# Redesigning a nanobody against a helix-turn-helix protein

Let us begin with a tryptophan. It sat at the end of a helix in our target, a helix-turn-helix domain-containing protein from Pseudomonadota, just after a phenylalanine and a serine, on the surface facing our nanobody. All the structures and binding outcomes here were computed, not measured.

The target sequence: MFRTEPVPLSRWIWKQRLDACRRDLADPRWREQGISDIAFSWGFNTAAHFSRSFREEYGVSPREWRHGVLPGARA

The starting nanobody: QVQLVESGGGLVQPGGSLRLSCAASGFTFSSAIMNWYRQVPGQGLEWVTSIDTDGNTRYADSVKGRFTVSRDNPKSTVSLQMNSLKPEDTGVYYCMANPLLQPSVTHWGQGTQVTVSS

The predicted pose of the binder on its target:
Amino acid sequence: MFRTEPVPLSRWIWKQRLDACRRDLADPRWREQGISDIAFSWGFNTAAHFSRSFREEYGVSPREWRHGVLPGARA
Amino acid sequence: QVQLVESGGGLVQPGGSLRLSCAASGFTFSSAIMNWYRQVPGQGLEWVTSIDTDGNTRYADSVKGRFTVSRDNPKSTVSLQMNSLKPEDTGVYYCMANPLLQPSVTHWGQGTQVTVSS
């Protein structure tokens, strides 16, 4: 018998942080804020880890995502 | 109703210290990433520091080693200890909450003025 494990709370919180960052990166209100500053405001500790995690989750880098949705925003 | 109320700002000489406090209500404080931002005259809004739900902290390079953020979840308070203050630290300091429980909506305080001048 095989059972699927529920998503751990820490993984769920991590996903919420990523989803919030993805939203904020596309929000004109945050146009002047750097990508890493947005990540830090949601509790990510390093820009490199954030970028890798974001790409793993969404298939594009934070910079690629933002440029495609909000051209001219700060990188 | 969410409220974030900053206090502790004031006038201080270069090299001095101030401690800012932010009292929070109307949301689950222990489940929010707490942030300090500042508005420096003639510049845009600048992220200063974050403290996550586990107490892990991150600092902008410009304040690292001089500023210490802390939180007191039972009192729903986040604090910013600012040491070795410089004229370029002058600005309005805002407390900001990024809650992780529903909804993940950013909340801002109204700000407290910090002036570093001889």

Numbering runs sequentially along each chain and follows no antibody scheme. At the start, the binder's CDR1 met target Ser41, Trp42 and Gly43, while CDR2 engaged target Phe40 and Asn45. CDR3 reached from target Ser41 and Trp42 to the helix bearing Arg17 and Arg23, and the framework lay against target Trp30, Gln33, Asp37 and Phe40. In each round, a script mutated the best design so far, the incumbent.

Round 1. In our computational screen, Ser50Ala in CDR2 was predicted to weaken binding sharply. The serine had hydrogen-bonded to the backbone of target Phe40. The variant could not be placed reliably, so we could only infer that the missing hydroxyl mattered.

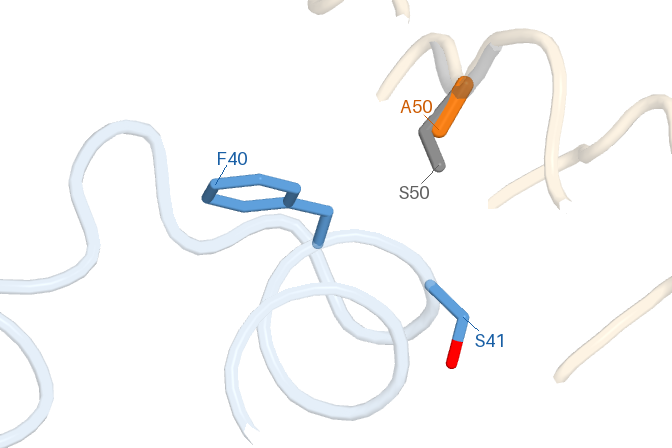
Ser50Ala on the earlier pose, with the old side chain gray, the new one orange, and target Phe40 and Ser41 blue. Each close-up shows one of several predicted models, with close polar atoms joined by dashes; a bond that most other predictions lack is treated as absent in the text.

Round 2. With Asn98Leu in CDR3, predicted binding weakened greatly. The asparagine had rested against target Trp42 and hydrogen-bonded to both the backbone and side chain of target Ser41. Leucine offered similar size without polar groups, which may explain why no convincing complex emerged.

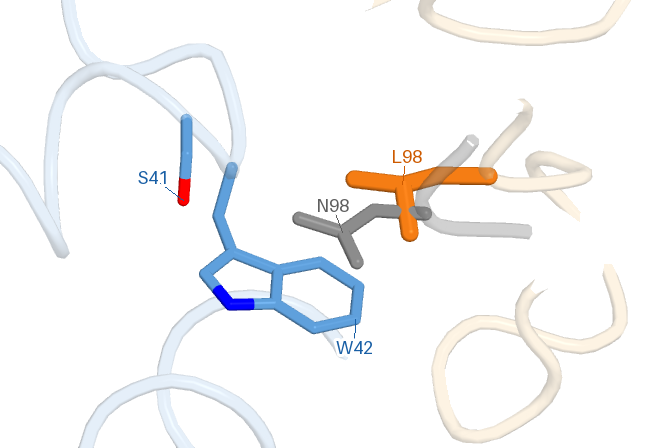
Asn98Leu beside target Ser41 and Trp42.

Round 3. The Arg58Pro variant, altered in CDR2, lost much of its predicted affinity. Arginine had lain against target Phe40 and Asn45, hydrogen-bonding to the latter's backbone. Proline presumably lacked the reach and the donor for that job, and the binding mode became uncertain.

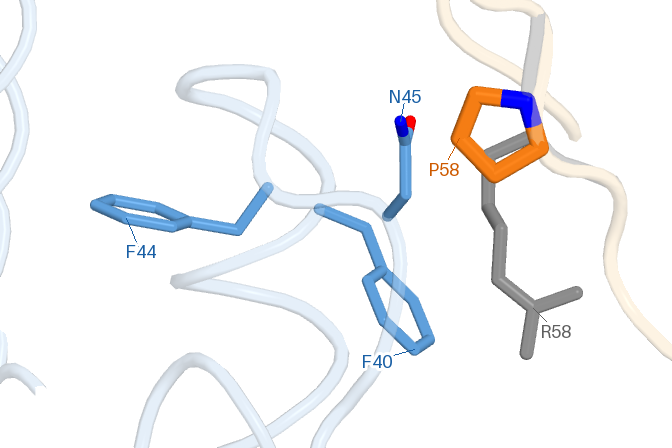
Arg58Pro on the earlier pose, near target Phe40, Phe44 and Asn45.

Round 4. Modelled binding after Arg58Tyr deteriorated badly, again without a dependable structure. An aromatic ring might have suited target Phe40, but apparently could not replace a flexible, charged side chain that also reached the backbone of target Asn45.

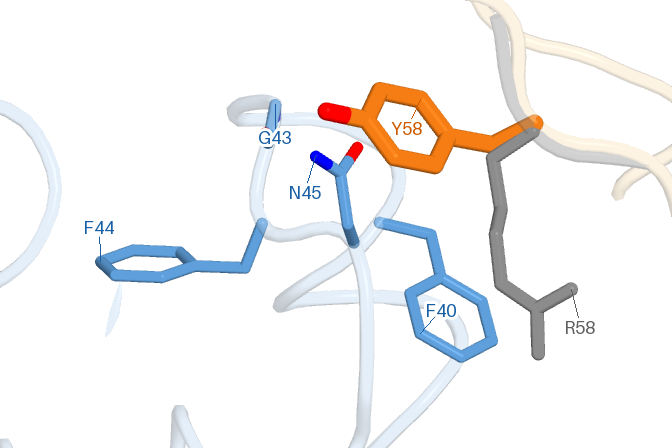
Arg58Tyr on the earlier pose, near target Phe40, Gly43 and Asn45.

Round 5. Under Ser50Glu, predicted binding was severely impaired, and no clear pose emerged. Glutamate was probably too long, or too costly to bury, where serine had met the backbone of target Phe40. Together with the alanine result, this suggested a need for something small and polar. The starting design remained the incumbent.

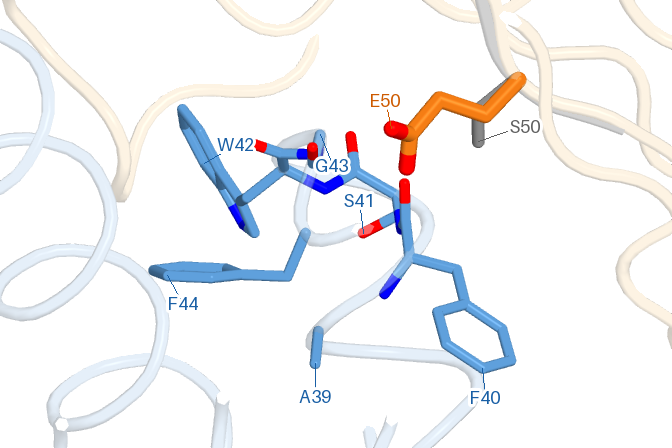
Ser50Glu on the earlier pose, against target Ala39 through Phe44.

Round 6. Asp52Asn in CDR2 was predicted to strengthen binding, and the variant became the incumbent. Aspartate had only grazed target Gly43. Asparagine settled against it, hydrogen-bonding to its backbone and to target Arg17. An amide can donate hydrogen bonds as well as accept them, which plausibly suited this exposed backbone.

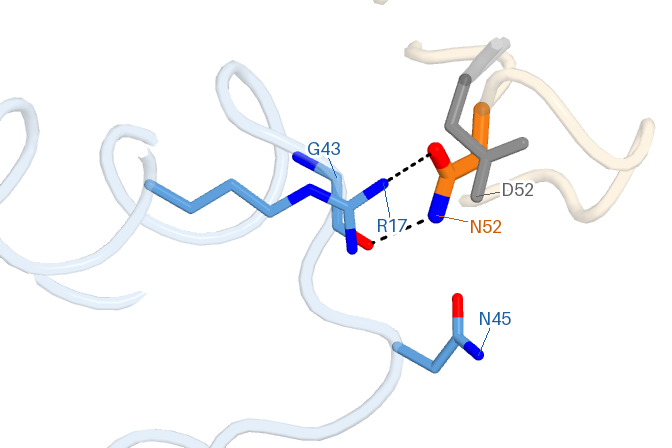
Asp52Asn with target Arg17, Gly43 and Asn45.

Round 7. With Ile33Val in CDR1 and Ser104His in CDR3, predicted binding improved, and both were carried forward. Isoleucine had touched target Ser41, Trp42 and Gly43, whereas valine kept only Ser41. Serine had contacted target Trp42 and bonded through its own backbone to target Arg23, which histidine merely brushed. The pose shifted: binder Tyr37 and Trp47 engaged target Gln33, and binder Ser50 leaned on target Phe40. Meanwhile, binder Asn35 released target Ser41, and binder Leu45 lost its bond to target Gln33. The benefit may have come from this reseating, but we could not credit either mutation alone.

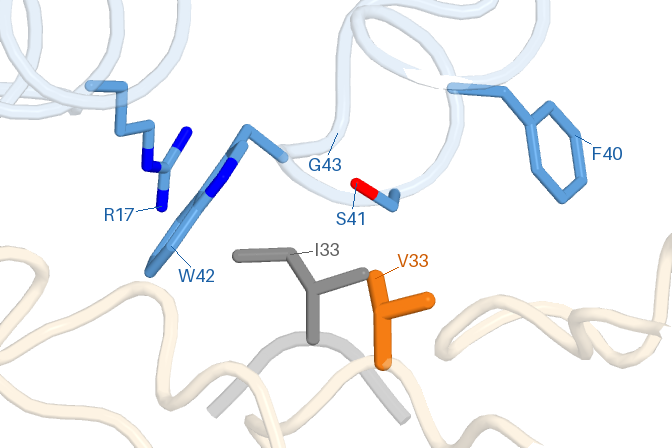
Ile33Val with target Arg17 and Phe40 through Gly43.

Round 8. The variant combining Arg58Asn and Asn98Asp lost a great deal of predicted affinity and had no trustworthy pose. By now, binder Arg58 also formed a salt bridge with target Asp37, which asparagine could not supply. Aspartate, for its part, removed a hydrogen-bond donor facing target Ser41. Either change could have been responsible.

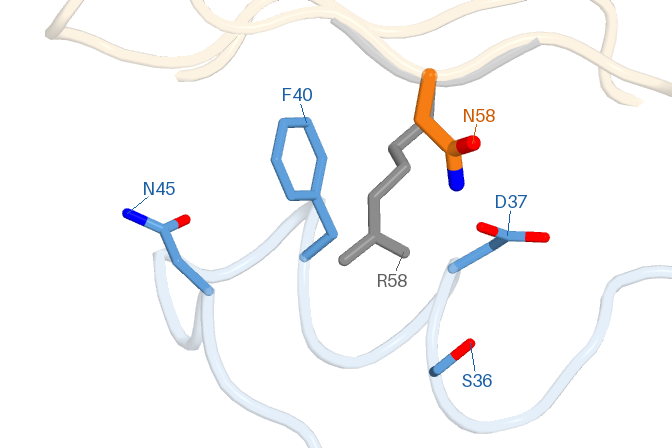
Arg58Asn on the earlier pose, near target Asp37, Phe40 and Asn45.

Round 9. After Asn56Met in CDR2 and Leu100Glu in CDR3, computed binding deteriorated steeply. Binder position 56 moved from target Phe40 to Asn45. Glutamate traded leucine's contacts with target Trp42 and Gly43 for a salt bridge to target Arg17. As the pose shifted, binder Pro103 left target Arg17 and binder Thr106 left target Trp42. The new charge pair seemingly could not repay the lost packing, though the two mutations' effects were inseparable.

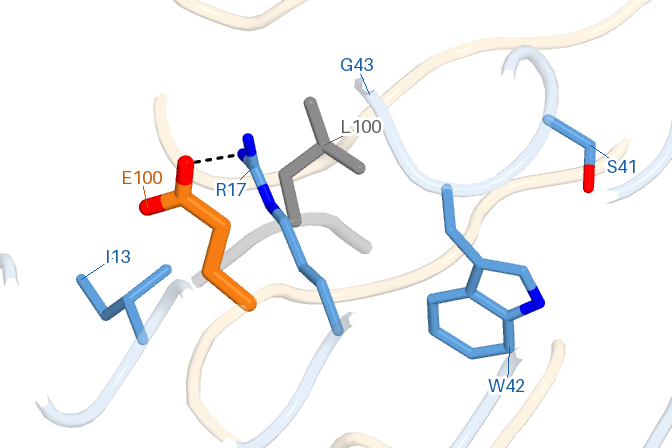
Leu100Glu with target Ile13, Arg17, Trp42 and Gly43.

Round 10. Predicted binding under Arg58Gly was heavily impaired, leaving the complex ill defined. The likely cause was simple: no side chain remained to pair with target Asp37, cover Phe40 or reach the Asn45 backbone.

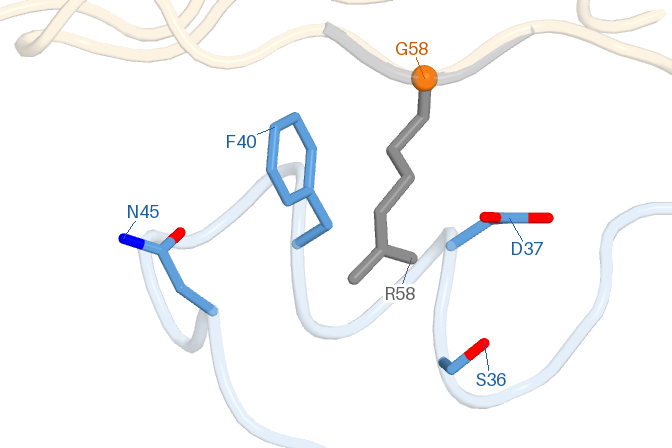
Arg58Gly on the earlier pose, near target Asp37, Phe40 and Asn45.

Round 11. In our screen, Asn56Ile was predicted to leave binding about unchanged, so the incumbent stayed. Isoleucine rested on target Phe40 as asparagine had, suggesting that this contact needed no amide. Binder Arg58 gained a hydrogen bond to the backbone of target Ser36, without evident benefit.

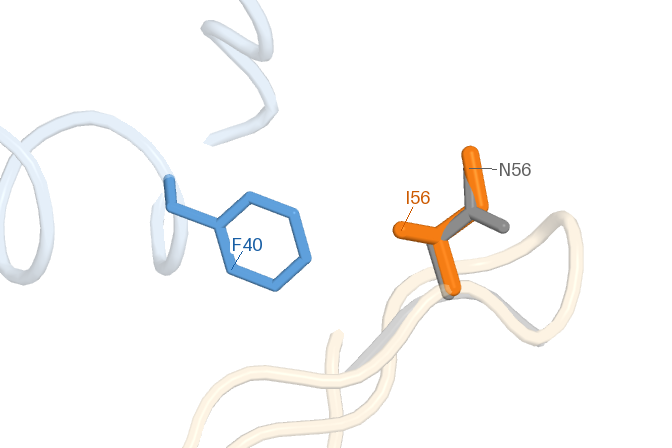
Asn56Ile beside target Phe40.

Round 12. With Arg58Ile, modelled binding weakened drastically. The nanobody adopted a different pose, with isoleucine against target Gln16 and Trp42 instead of Asp37, Phe40 and Asn45. Arginine's polar contacts had probably helped set the orientation of the whole binder.

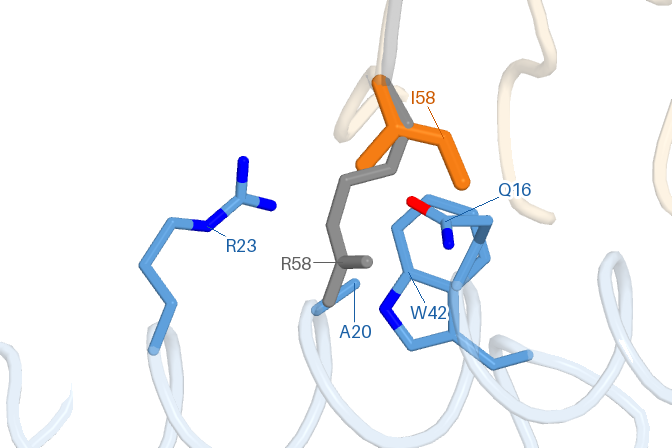
Arg58Ile, with the old binder laid onto the new pose, near target Gln16, Ala20, Arg23 and Trp42.

Round 13. The Asn98Phe variant suffered a large loss of predicted affinity. The ring touched target Arg17 and Trp42 but gave up the hydrogen bonds to target Ser41. Elsewhere, binder Arg58 bonded to target Ser36 instead of Asn45, binder Tyr37 lost its bond to target Gln33, and binder Leu100 left target Trp42. As with leucine, hydrophobic bulk seemed a poor substitute for the amide.

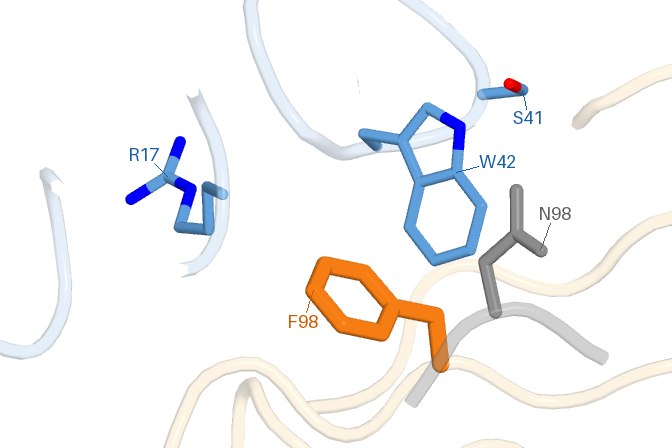
Asn98Phe with target Arg17, Ser41 and Trp42.

Round 14. Predicted binding after Asp54Glu in CDR2 improved, giving us a new incumbent. Aspartate had made no consistent contact, while the longer glutamate just reached target Asn45. Binder Pro99 also came to rest on target Trp42. These modest changes did not clearly explain the gain.

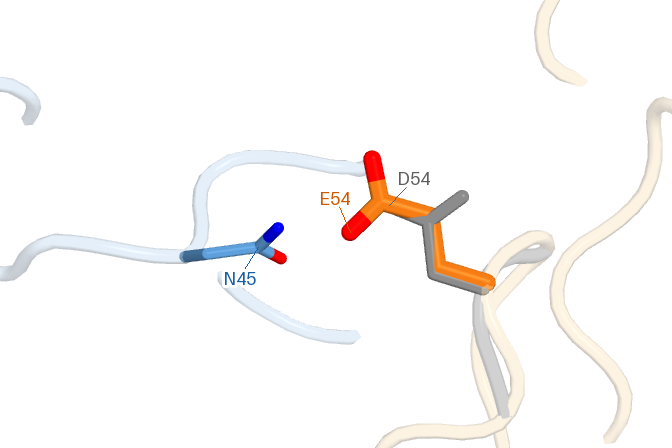
Asp54Glu beside target Asn45.

Round 15. Under Leu100Asn, expected binding was greatly impaired, and the nanobody found no reliable placement. Leucine had nestled against target Arg17, Trp42 and Gly43. A polar amide was presumably a poor match for the tryptophan ring and the arginine's aliphatic stem.

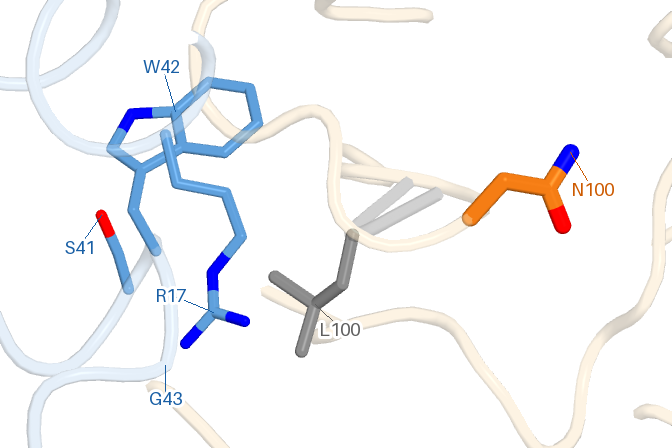
Leu100Asn on the earlier pose, near target Arg17, Trp42 and Gly43.

Round 16. Arg58Lys together with Leu100Gly was predicted to weaken binding severely. Lysine kept the salt bridge to target Asp37 and the contact with Phe40, but missed the Asn45 backbone. Glycine replaced leucine's packing with a backbone hydrogen bond to target Arg17. Binder Asn98 also lost part of its hold on target Ser41, and binder Pro99 left target Trp42. We could not divide the loss between the two mutations.

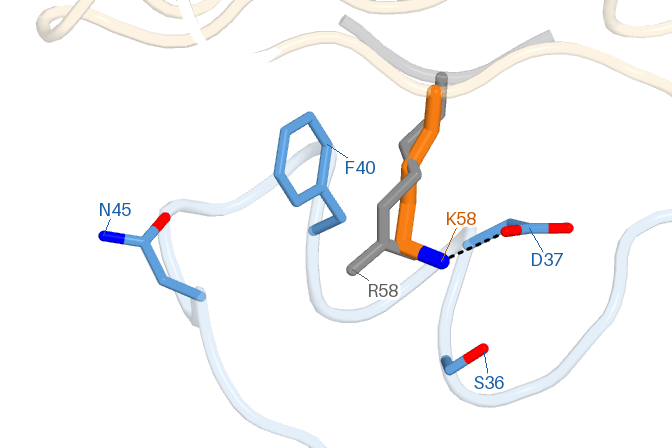
Arg58Lys with target Ser36, Asp37, Phe40 and Asn45.

The best design overall was therefore the incumbent from round 14, carrying Ile33Val, Asp52Asn, Asp54Glu and Ser104His. It was predicted to bind far better than the starting nanobody, with a confidently modelled interface.

Its sequence: QVQLVESGGGLVQPGGSLRLSCAASGFTFSSAVMNWYRQVPGQGLEWVTSINTEGNTRYADSVKGRFTVSRDNPKSTVSLQMNSLKPEDTGVYYCMANPLLQPHVTHWGQGTQVTVSS

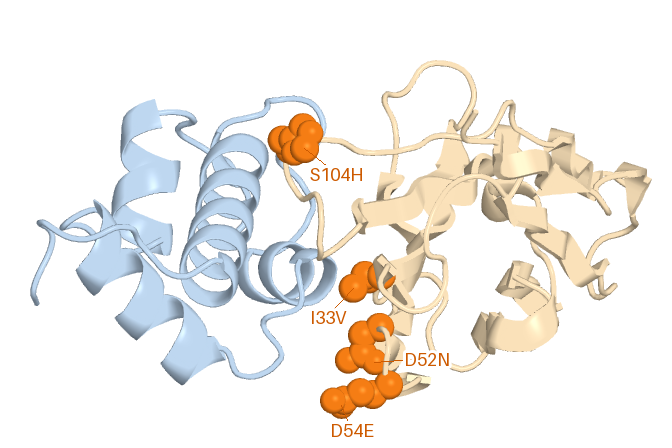
The final complex, with the target pale blue, the binder pale orange, and side chains that differ from the start as orange spheres.

So what did this target want from a binder? The predictions favored arginine at binder position 58, spanning target Asp37, Phe40 and Asn45, and asparagine at 98, hydrogen-bonding to target Ser41. They also favored a small, polar serine at 50 beside target Phe40, and a hydrophobic leucine at 100 against target Trp42. Binder Pro99, Pro103 and Thr106 gathered around that same tryptophan, and framework aromatics covered target Trp30 and Gln33, though none of these was tested.

The predicted gains came from around that core: a neutral amide at binder position 52, which ended up against target Phe40 and bonded to Asn45, a longer acid at 54, and valine at 33 paired with histidine at 104. Position 56 tolerated isoleucine. The predictions argued against replacing binder Arg58, putting hydrophobic residues at 98, making 100 polar, or giving up the hydroxyl at 50 for a bare methyl or an acid.